# Mutations in a minibinder against ribonuclease VapC

The starting design was a 63-residue helical minibinder whose first helix lay against a largely helical surface of ribonuclease VapC from Cyanobacteriota.

Target sequence: MDALMRLLLDTNVLIDVLKGETTARDWLEEQQQPAVSVITWIEVLVGCRTAESQTVEAWLDSFERLSLDRDVARESVQARRRHGLKVPEAIILATARCHGLALATRNSKDFPLSLGDVLHPYSL

Starting design: MVTSIQYIMLYVFIRKAERNGAPHEEIRAEARRILELMESGEASDEELEEIMNEFLEEVRARR

Computed backbone of the complex, before any changes:
């Protein structure tokens, strides 16, 4: 089944939505069953105000959260070695790769399209 | 206007209603009603949560 590509959402996409960027919101609404890494889950919650934490967490729980298991951890080591990514970014890319997902991100510096499993969803 | 928190509240509500097996037309109608309340400013976030929870409880009770 190559017709639909499920995406792993990077942190910056979710932050755009929380900041009220209509481009990000419209884009996200078109995605079927998007996933998030544990890194992105943590990063979004660290950045939110205490009064908003329960609502933001419920929102994050509406996505599929993919675990940092042994396979993802091992692939993270390889992603770090091959691409020079810092460990959080290596885990994000590895999470996508282990699950056959493309990574949706605006971070073109760490995640250029040349990686082959990255999508740059929109420009702000 | 709809705040970012209101936006994600509505997003979560729709996903919960789908998970609870509500017919799509019922979800769409209730989501539109909630959106109109958000846009008008007539309901507080607490009141919006009560409306959402009442709908979700009614759907779950039918299962």
């Amino acid at each position: 089944m190559d017709a639909l590509m499920r995406l792993l959402l990077d942190t910056n996409v979710l932050i755009d939505v929380l900041k009220g960027e209509t481009t990000a919101r419209d884009w996200l609404e078109e995605q079927q069953q998007p996933a998030v890494s544990v890194i992105t889950w943590i990063e979004v919650l660290v950045g939110c105000r205490t009064a908003e934490s329960q609502t933001v967490e419920a929102w994050l729980d509406s996505f599929e959260r993919l675990s940092l298991d042994r396979d993802v951890a091992r692939e993270s080591v390889q992603a770090r070695r091959r691409h020079g990514l810092k460990v959080p970014e290596a885990i994000i890319l590895a999470t996508a790769r282990c699950h056959g997902l493309a990574l949706a991100t605006r971070n073109s510096k760490d995640f250029p399209l040349s990686l082959g499993d990255v999508l740059h969803p929109y420009s702000l | 206007m709809v705040t970012s928190i209101q936006y994600i509240m509505l997003y979560v509500f729709i996903r919960k209603a789908e998970r609870n097996g509500a017919p799509h037309e019922e979800i769409r109608a209730e989501a539109r009603r909630i959106l109109e309340l958000m846009e008008s400013g007539e309901a507080s976030d607490e009141e919006l949560e009560e409306i959402m929870n009442e709908f979700l409880e009614e759907v779950r009770a039918r299962r």

Binder Ile8, Tyr11 and Val12 gathered around target Trp59, with binder Ile5 resting on target Glu52 and Thr55. Binder Ser4 and Tyr7 supplied hydrogen bonds. Every structure and every judgment of binding here came from computation, not experiment. Each candidate was made from and compared with the best design so far, called the working design.

## Serine 4 to aspartate and isoleucine 8 to threonine

Binder Ser4 hydrogen-bonded to target Arg25 and the Leu18 backbone, while Ile8 lay against target Leu18, Thr55, Val56 and Trp59. The candidate was expected to be a much weaker binder. It could not be placed reliably, perhaps because polar threonine suited that mostly hydrophobic patch poorly.

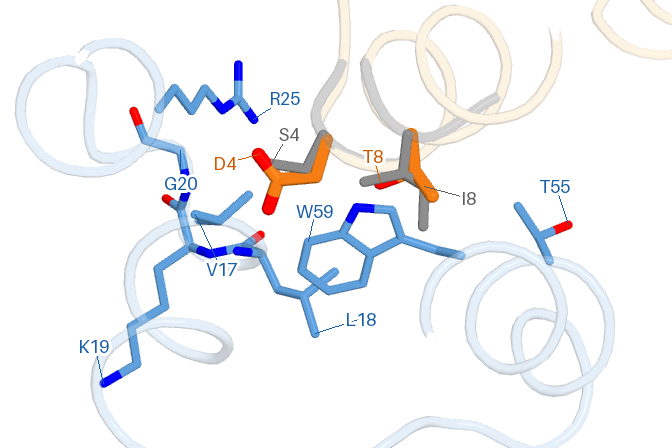
Serine 4 to aspartate and isoleucine 8 to threonine, overlaid on the earlier pose, with old side chains gray, new ones orange and target residues, including Leu18, Arg25 and Trp59, blue. Throughout, dashed lines are the polar contacts of just the one model drawn; a bond that most other predictions lack is treated as absent in the text.

## Tyrosine 7 to phenylalanine and isoleucine 8 to valine

Binder Tyr7 touched target Val17 and Arg25 and hydrogen-bonded to Glu29; Ile8 occupied the hydrophobic patch. A much weaker binder was predicted, with no dependable contacts. Losing the hydroxyl, shortening the aliphatic side chain, or both may have loosened the fit.

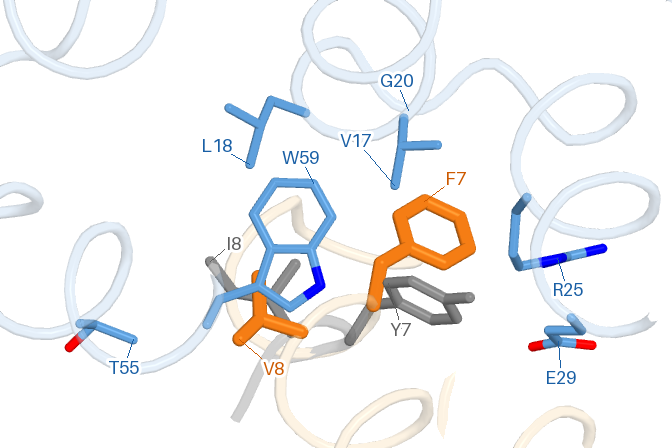
Tyrosine 7 to phenylalanine and isoleucine 8 to valine, near target Leu18, Glu29 and Trp59.

## Valine 12 to tyrosine and arginine 15 to asparagine

Binder Val12 rested on target Trp59, whereas Arg15 had no lasting contact. This pair was expected to give a much weaker binder. Its placement was uncertain, but tyrosine may have been too bulky beside the target's indole ring.

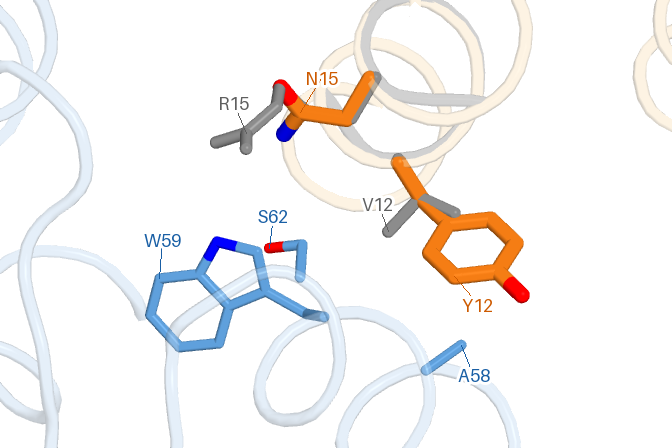
Valine 12 to tyrosine and arginine 15 to asparagine, overlaid on the earlier pose near target Ala58, Trp59 and Ser62.

## Serine 4 to tyrosine and tyrosine 7 to glutamine

The replaced residues hydrogen-bonded to target Leu18, Arg25 and Glu29. The prediction was a much weaker binder, without a settled orientation. Crowding at position 4 or loss of the ring at position 7 could have been responsible.

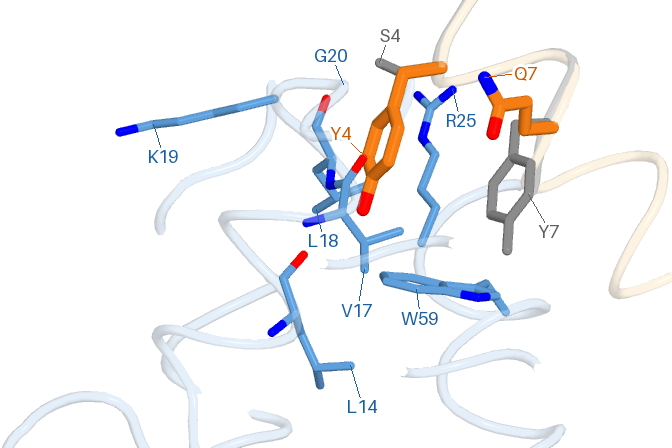
Serine 4 to tyrosine and tyrosine 7 to glutamine, overlaid on the earlier pose near target Val17, Leu18 and Arg25.

## Isoleucine 8 to valine and tyrosine 11 to histidine

Both original residues touched target Trp59, and Tyr11 also reached target Phe63. The candidate was expected to be a weaker binder. Its contacts were unresolved, though both smaller side chains probably buried less nonpolar surface.

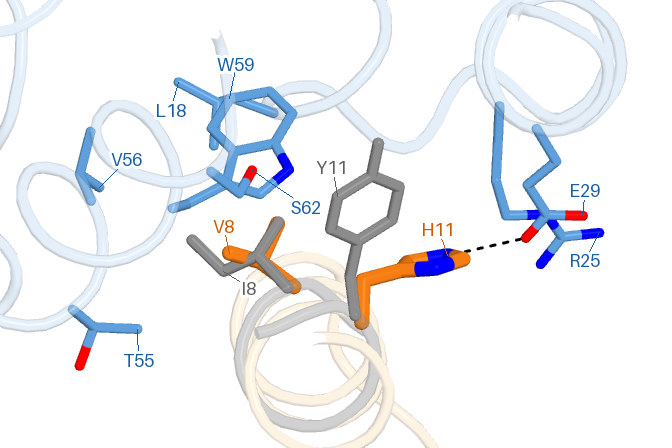
Isoleucine 8 to valine and tyrosine 11 to histidine, near target Leu18, Val56 and Trp59.

## Isoleucine 8 to asparagine and arginine 15 to glutamate

Binder Ile8 sat among target Leu18, Val56 and Trp59; Arg15 lacked a regular partner. A weaker binder was expected, and no trustworthy arrangement emerged. Burying an amide among nonpolar groups was a plausible cost.

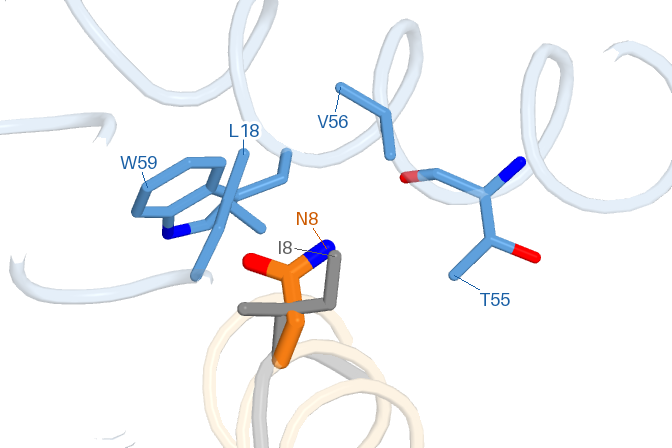
Isoleucine 8 to asparagine, overlaid on the earlier pose near target Leu18, Thr55, Val56 and Trp59.

## Tyrosine 7 to glutamine and isoleucine 8 to tyrosine

Together, binder Tyr7 and Ile8 spanned the site from target Glu29 to Trp59. Replacing them was expected to yield a much weaker binder. The complex was poorly defined, possibly because one position lost ring packing while the other became overfilled.

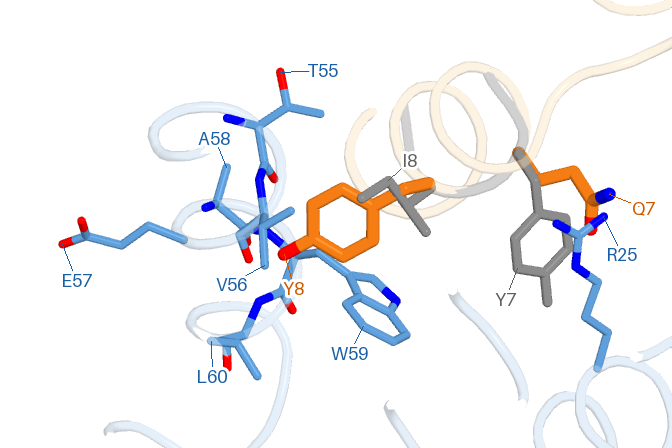
Tyrosine 7 to glutamine and isoleucine 8 to tyrosine, overlaid on the earlier pose near target Arg25, Val56 and Trp59.

## Tyrosine 7 to tryptophan and alanine 43 to tyrosine

Binder Tyr7 met target Val17, Arg25 and Glu29, while Ala43, in a binder loop, had no persistent target contact. The candidate was expected to be a weaker binder. It had no reliable placement, and the effects of the two enlargements could not be separated.

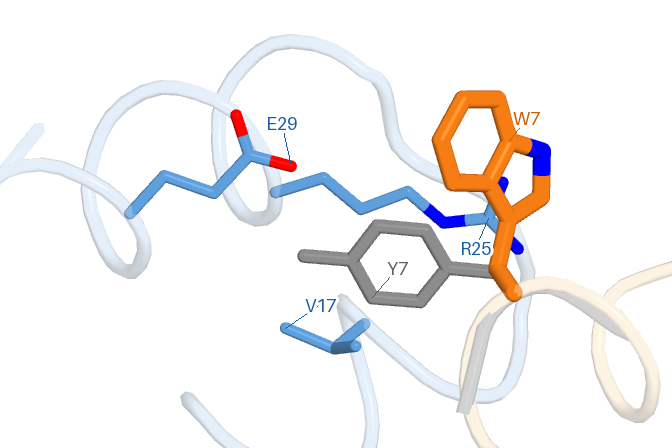
Tyrosine 7 to tryptophan, overlaid on the earlier pose near target Val17, Arg25 and Glu29.

## Serine 4 to leucine and tyrosine 11 to arginine

Binder Ser4 bonded to target Leu18 and Arg25, and Tyr11 leaned on target Trp59 and Phe63. Modelling pointed to a weaker binder with an uncertain interface. Leucine's side chain cannot form hydrogen bonds, and charged arginine may have matched the aromatic surface poorly.

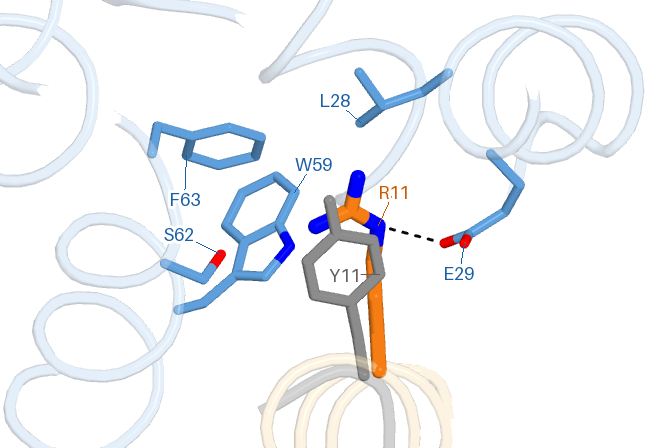
Tyrosine 11 to arginine, near target Leu28, Trp59 and Phe63.

## Tyrosine 7 to glutamate and arginine 15 to asparagine

Binder Tyr7 hydrogen-bonded to target Glu29; Arg15 held no stable contact. The result was expected to be a weaker binder. No convincing pose was found, and repulsion between the new glutamate and target Glu29 was one possible cause.

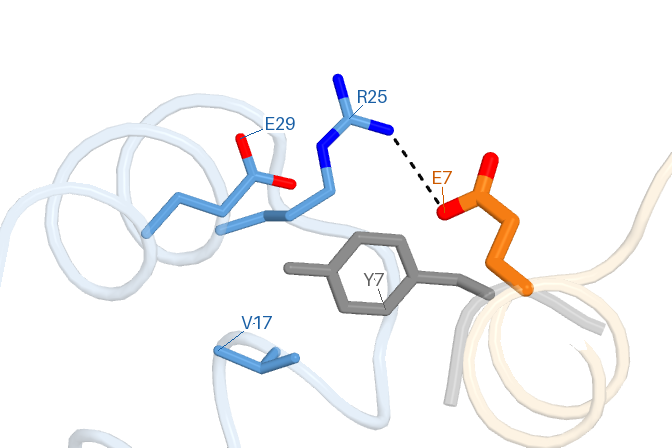
Tyrosine 7 to glutamate, near target Val17, Arg25 and Glu29.

## Isoleucine 8 to valine and tyrosine 11 to phenylalanine

These mutations trimmed two side chains adjoining target Trp59. A weaker binder was predicted, its position unclear. Every candidate with valine 8 had lost ground, suggesting that isoleucine's extra carbon mattered, although that mutation never appeared alone.

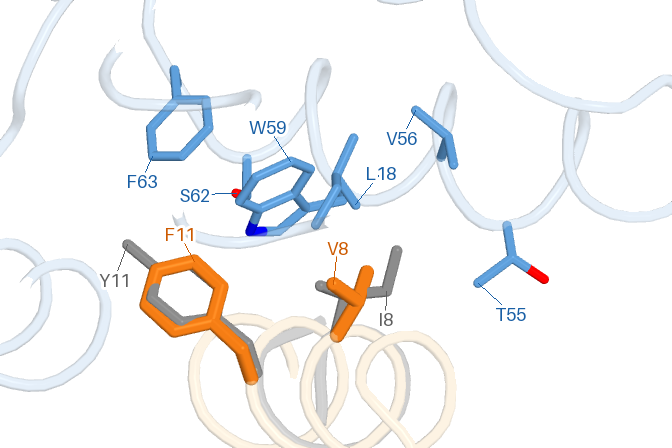
Isoleucine 8 to valine and tyrosine 11 to phenylalanine, near target Leu18, Trp59 and Phe63.

## Methionine 9 to glutamate and arginine 15 to glutamate

Binder Met9 only grazed target Thr55, and Arg15 had no consistent partner. The candidate was expected to be a weaker binder, so the starting sequence remained the working design. Contacts could not be assigned, but added negative charge may have been unfavorable at a site containing target Glu29 and Glu52.

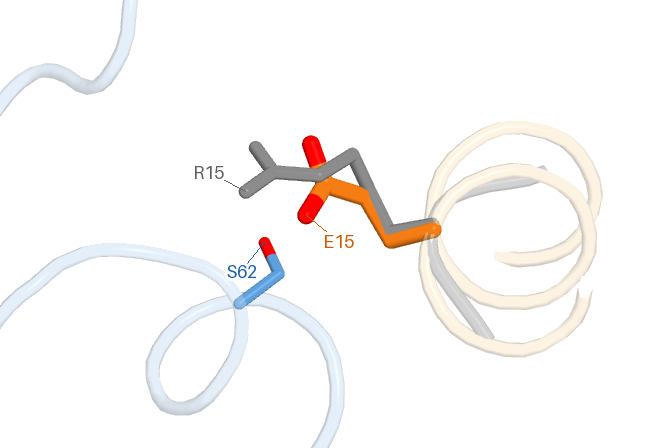
Arginine 15 to glutamate, overlaid on the earlier pose near target Ser62.

## Valine 12 to threonine and aspartate 45 to asparagine

Binder Val12 touched target Trp59; Asp45, in the binder's third helix, made no sustained contact. This candidate was expected to be a much stronger binder and became the working design. Thr12 met target Ala58 as well as Trp59, while Asn45 stayed outside the interface. Threonine, valine-sized but bearing a hydroxyl, may have fitted better, or removing a negative charge may have helped.

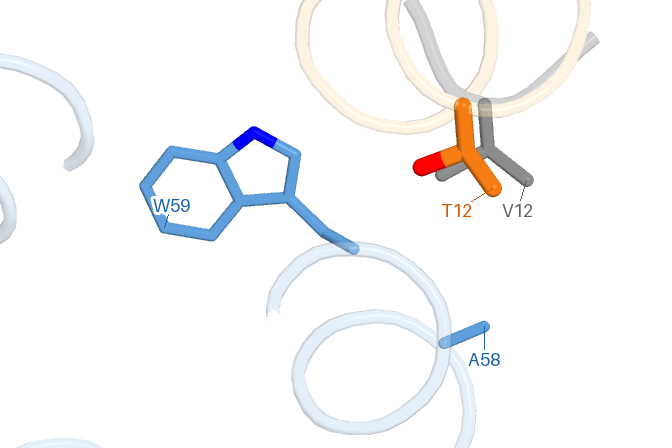
Valine 12 to threonine, near target Ala58 and Trp59.

## Serine 4 to histidine and methionine 9 to histidine

Binder Ser4 hydrogen-bonded to target Leu18 and Arg25, and Met9 brushed target Thr55. A much weaker binder was expected, and neither mutation was kept. The candidate lacked a credible pose; as with other replacements of Ser4, a larger group may have disrupted the close approach to the target backbone.

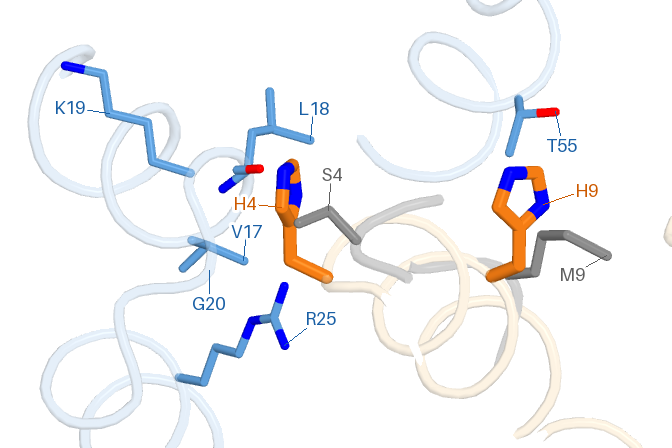
Serine 4 to histidine and methionine 9 to histidine, overlaid on the earlier pose near target Leu18, Arg25 and Thr55.

## Tyrosine 7 to tryptophan and arginine 63 to glutamine

Binder Tyr7 lay against target Val17, Arg25 and Glu29, while the binder's terminal Arg63 had no regular contact. The candidate was expected to be a stronger binder, and both mutations were carried forward. Trp7 kept those neighbors without the hydrogen bond to Glu29, and Gln63 gained none. The broader ring may have packed better. Its earlier loss alongside tyrosine 43 suggested that the accompanying mutation or the background mattered.

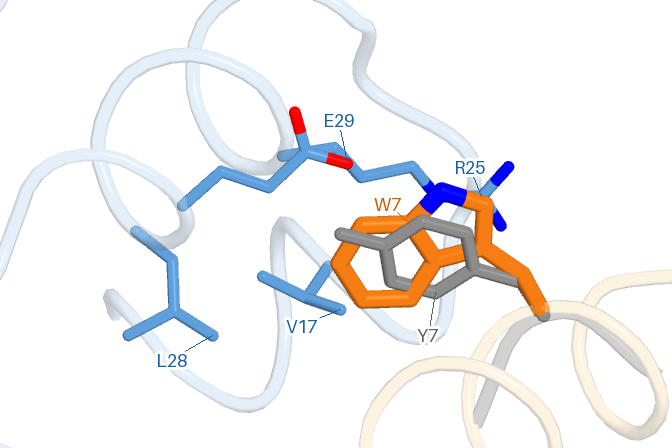
Tyrosine 7 to tryptophan, near target Val17, Arg25, Leu28 and Glu29.

## Leucine 35 to lysine and methionine 38 to alanine

Both residues belonged to the binder's second helix, and neither engaged the target steadily. Expected to be a stronger binder, this candidate became the working design. The new residues also stayed off the interface, so contacts did not explain the gain.

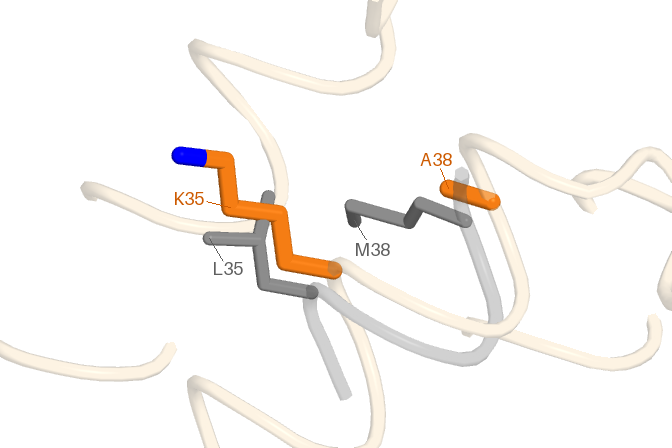
Leucine 35 to lysine and methionine 38 to alanine, with no target residue close enough to draw.

## Isoleucine 8 to methionine and arginine 15 to methionine

Binder Ile8 nestled against target Leu18, Thr55, Val56 and Trp59, and Arg15 now skimmed target Glu29, Gln31 and Ser62. A much weaker binder was predicted, leaving the working design unchanged. Its contacts were indeterminate, but flexible methionine may have failed to reproduce isoleucine's branched shape.

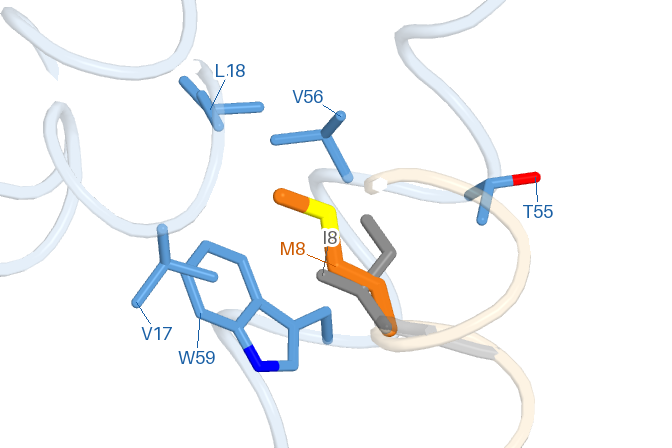
Isoleucine 8 to methionine, near target Leu18, Val56 and Trp59.

## The final design and the target's preferences

The best design overall: MVTSIQWIMLYTFIRKAERNGAPHEEIRAEARRIKELAESGEASNEELEEIMNEFLEEVRARQ

It combined tyrosine 7 to tryptophan, valine 12 to threonine, leucine 35 to lysine, methionine 38 to alanine, aspartate 45 to asparagine and arginine 63 to glutamine. It was expected to be a much stronger binder than the start, and its interface was modelled with confidence.

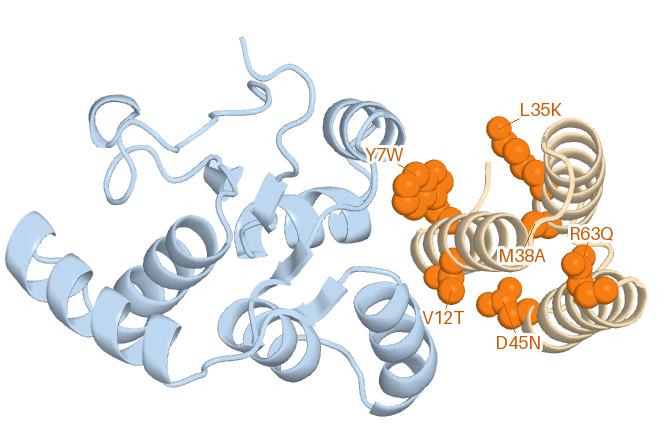
The final complex, with the target pale blue, the binder pale orange and side chains differing from the start as orange spheres.

The predictions favored an interface carried by binder positions 4, 5, 7, 8 and 11. Small, polar Ser4 hydrogen-bonded to target Arg25 and the Leu18 backbone, and aliphatic Ile5, never varied, met target Glu52. A large aromatic residue at position 7 covered target Val17, Arg25, Leu28 and Glu29. Branched, hydrophobic Ile8 fitted target Leu18, Thr55, Val56 and Trp59, and aromatic Tyr11 lay on target Leu28, Trp59 and Phe63. A compact residue appeared preferable at position 12, although Thr12 was not among the main final contacts.

The predictions disfavored candidates that replaced binder Ser4, Ile8 or Tyr11, removed the ring at position 7, or added acidic residues to the first helix. Those replacing Met9 or Arg15 also fared poorly, despite those residues' slight contacts. Because mutations always came in pairs, each of these preferences remained an inference.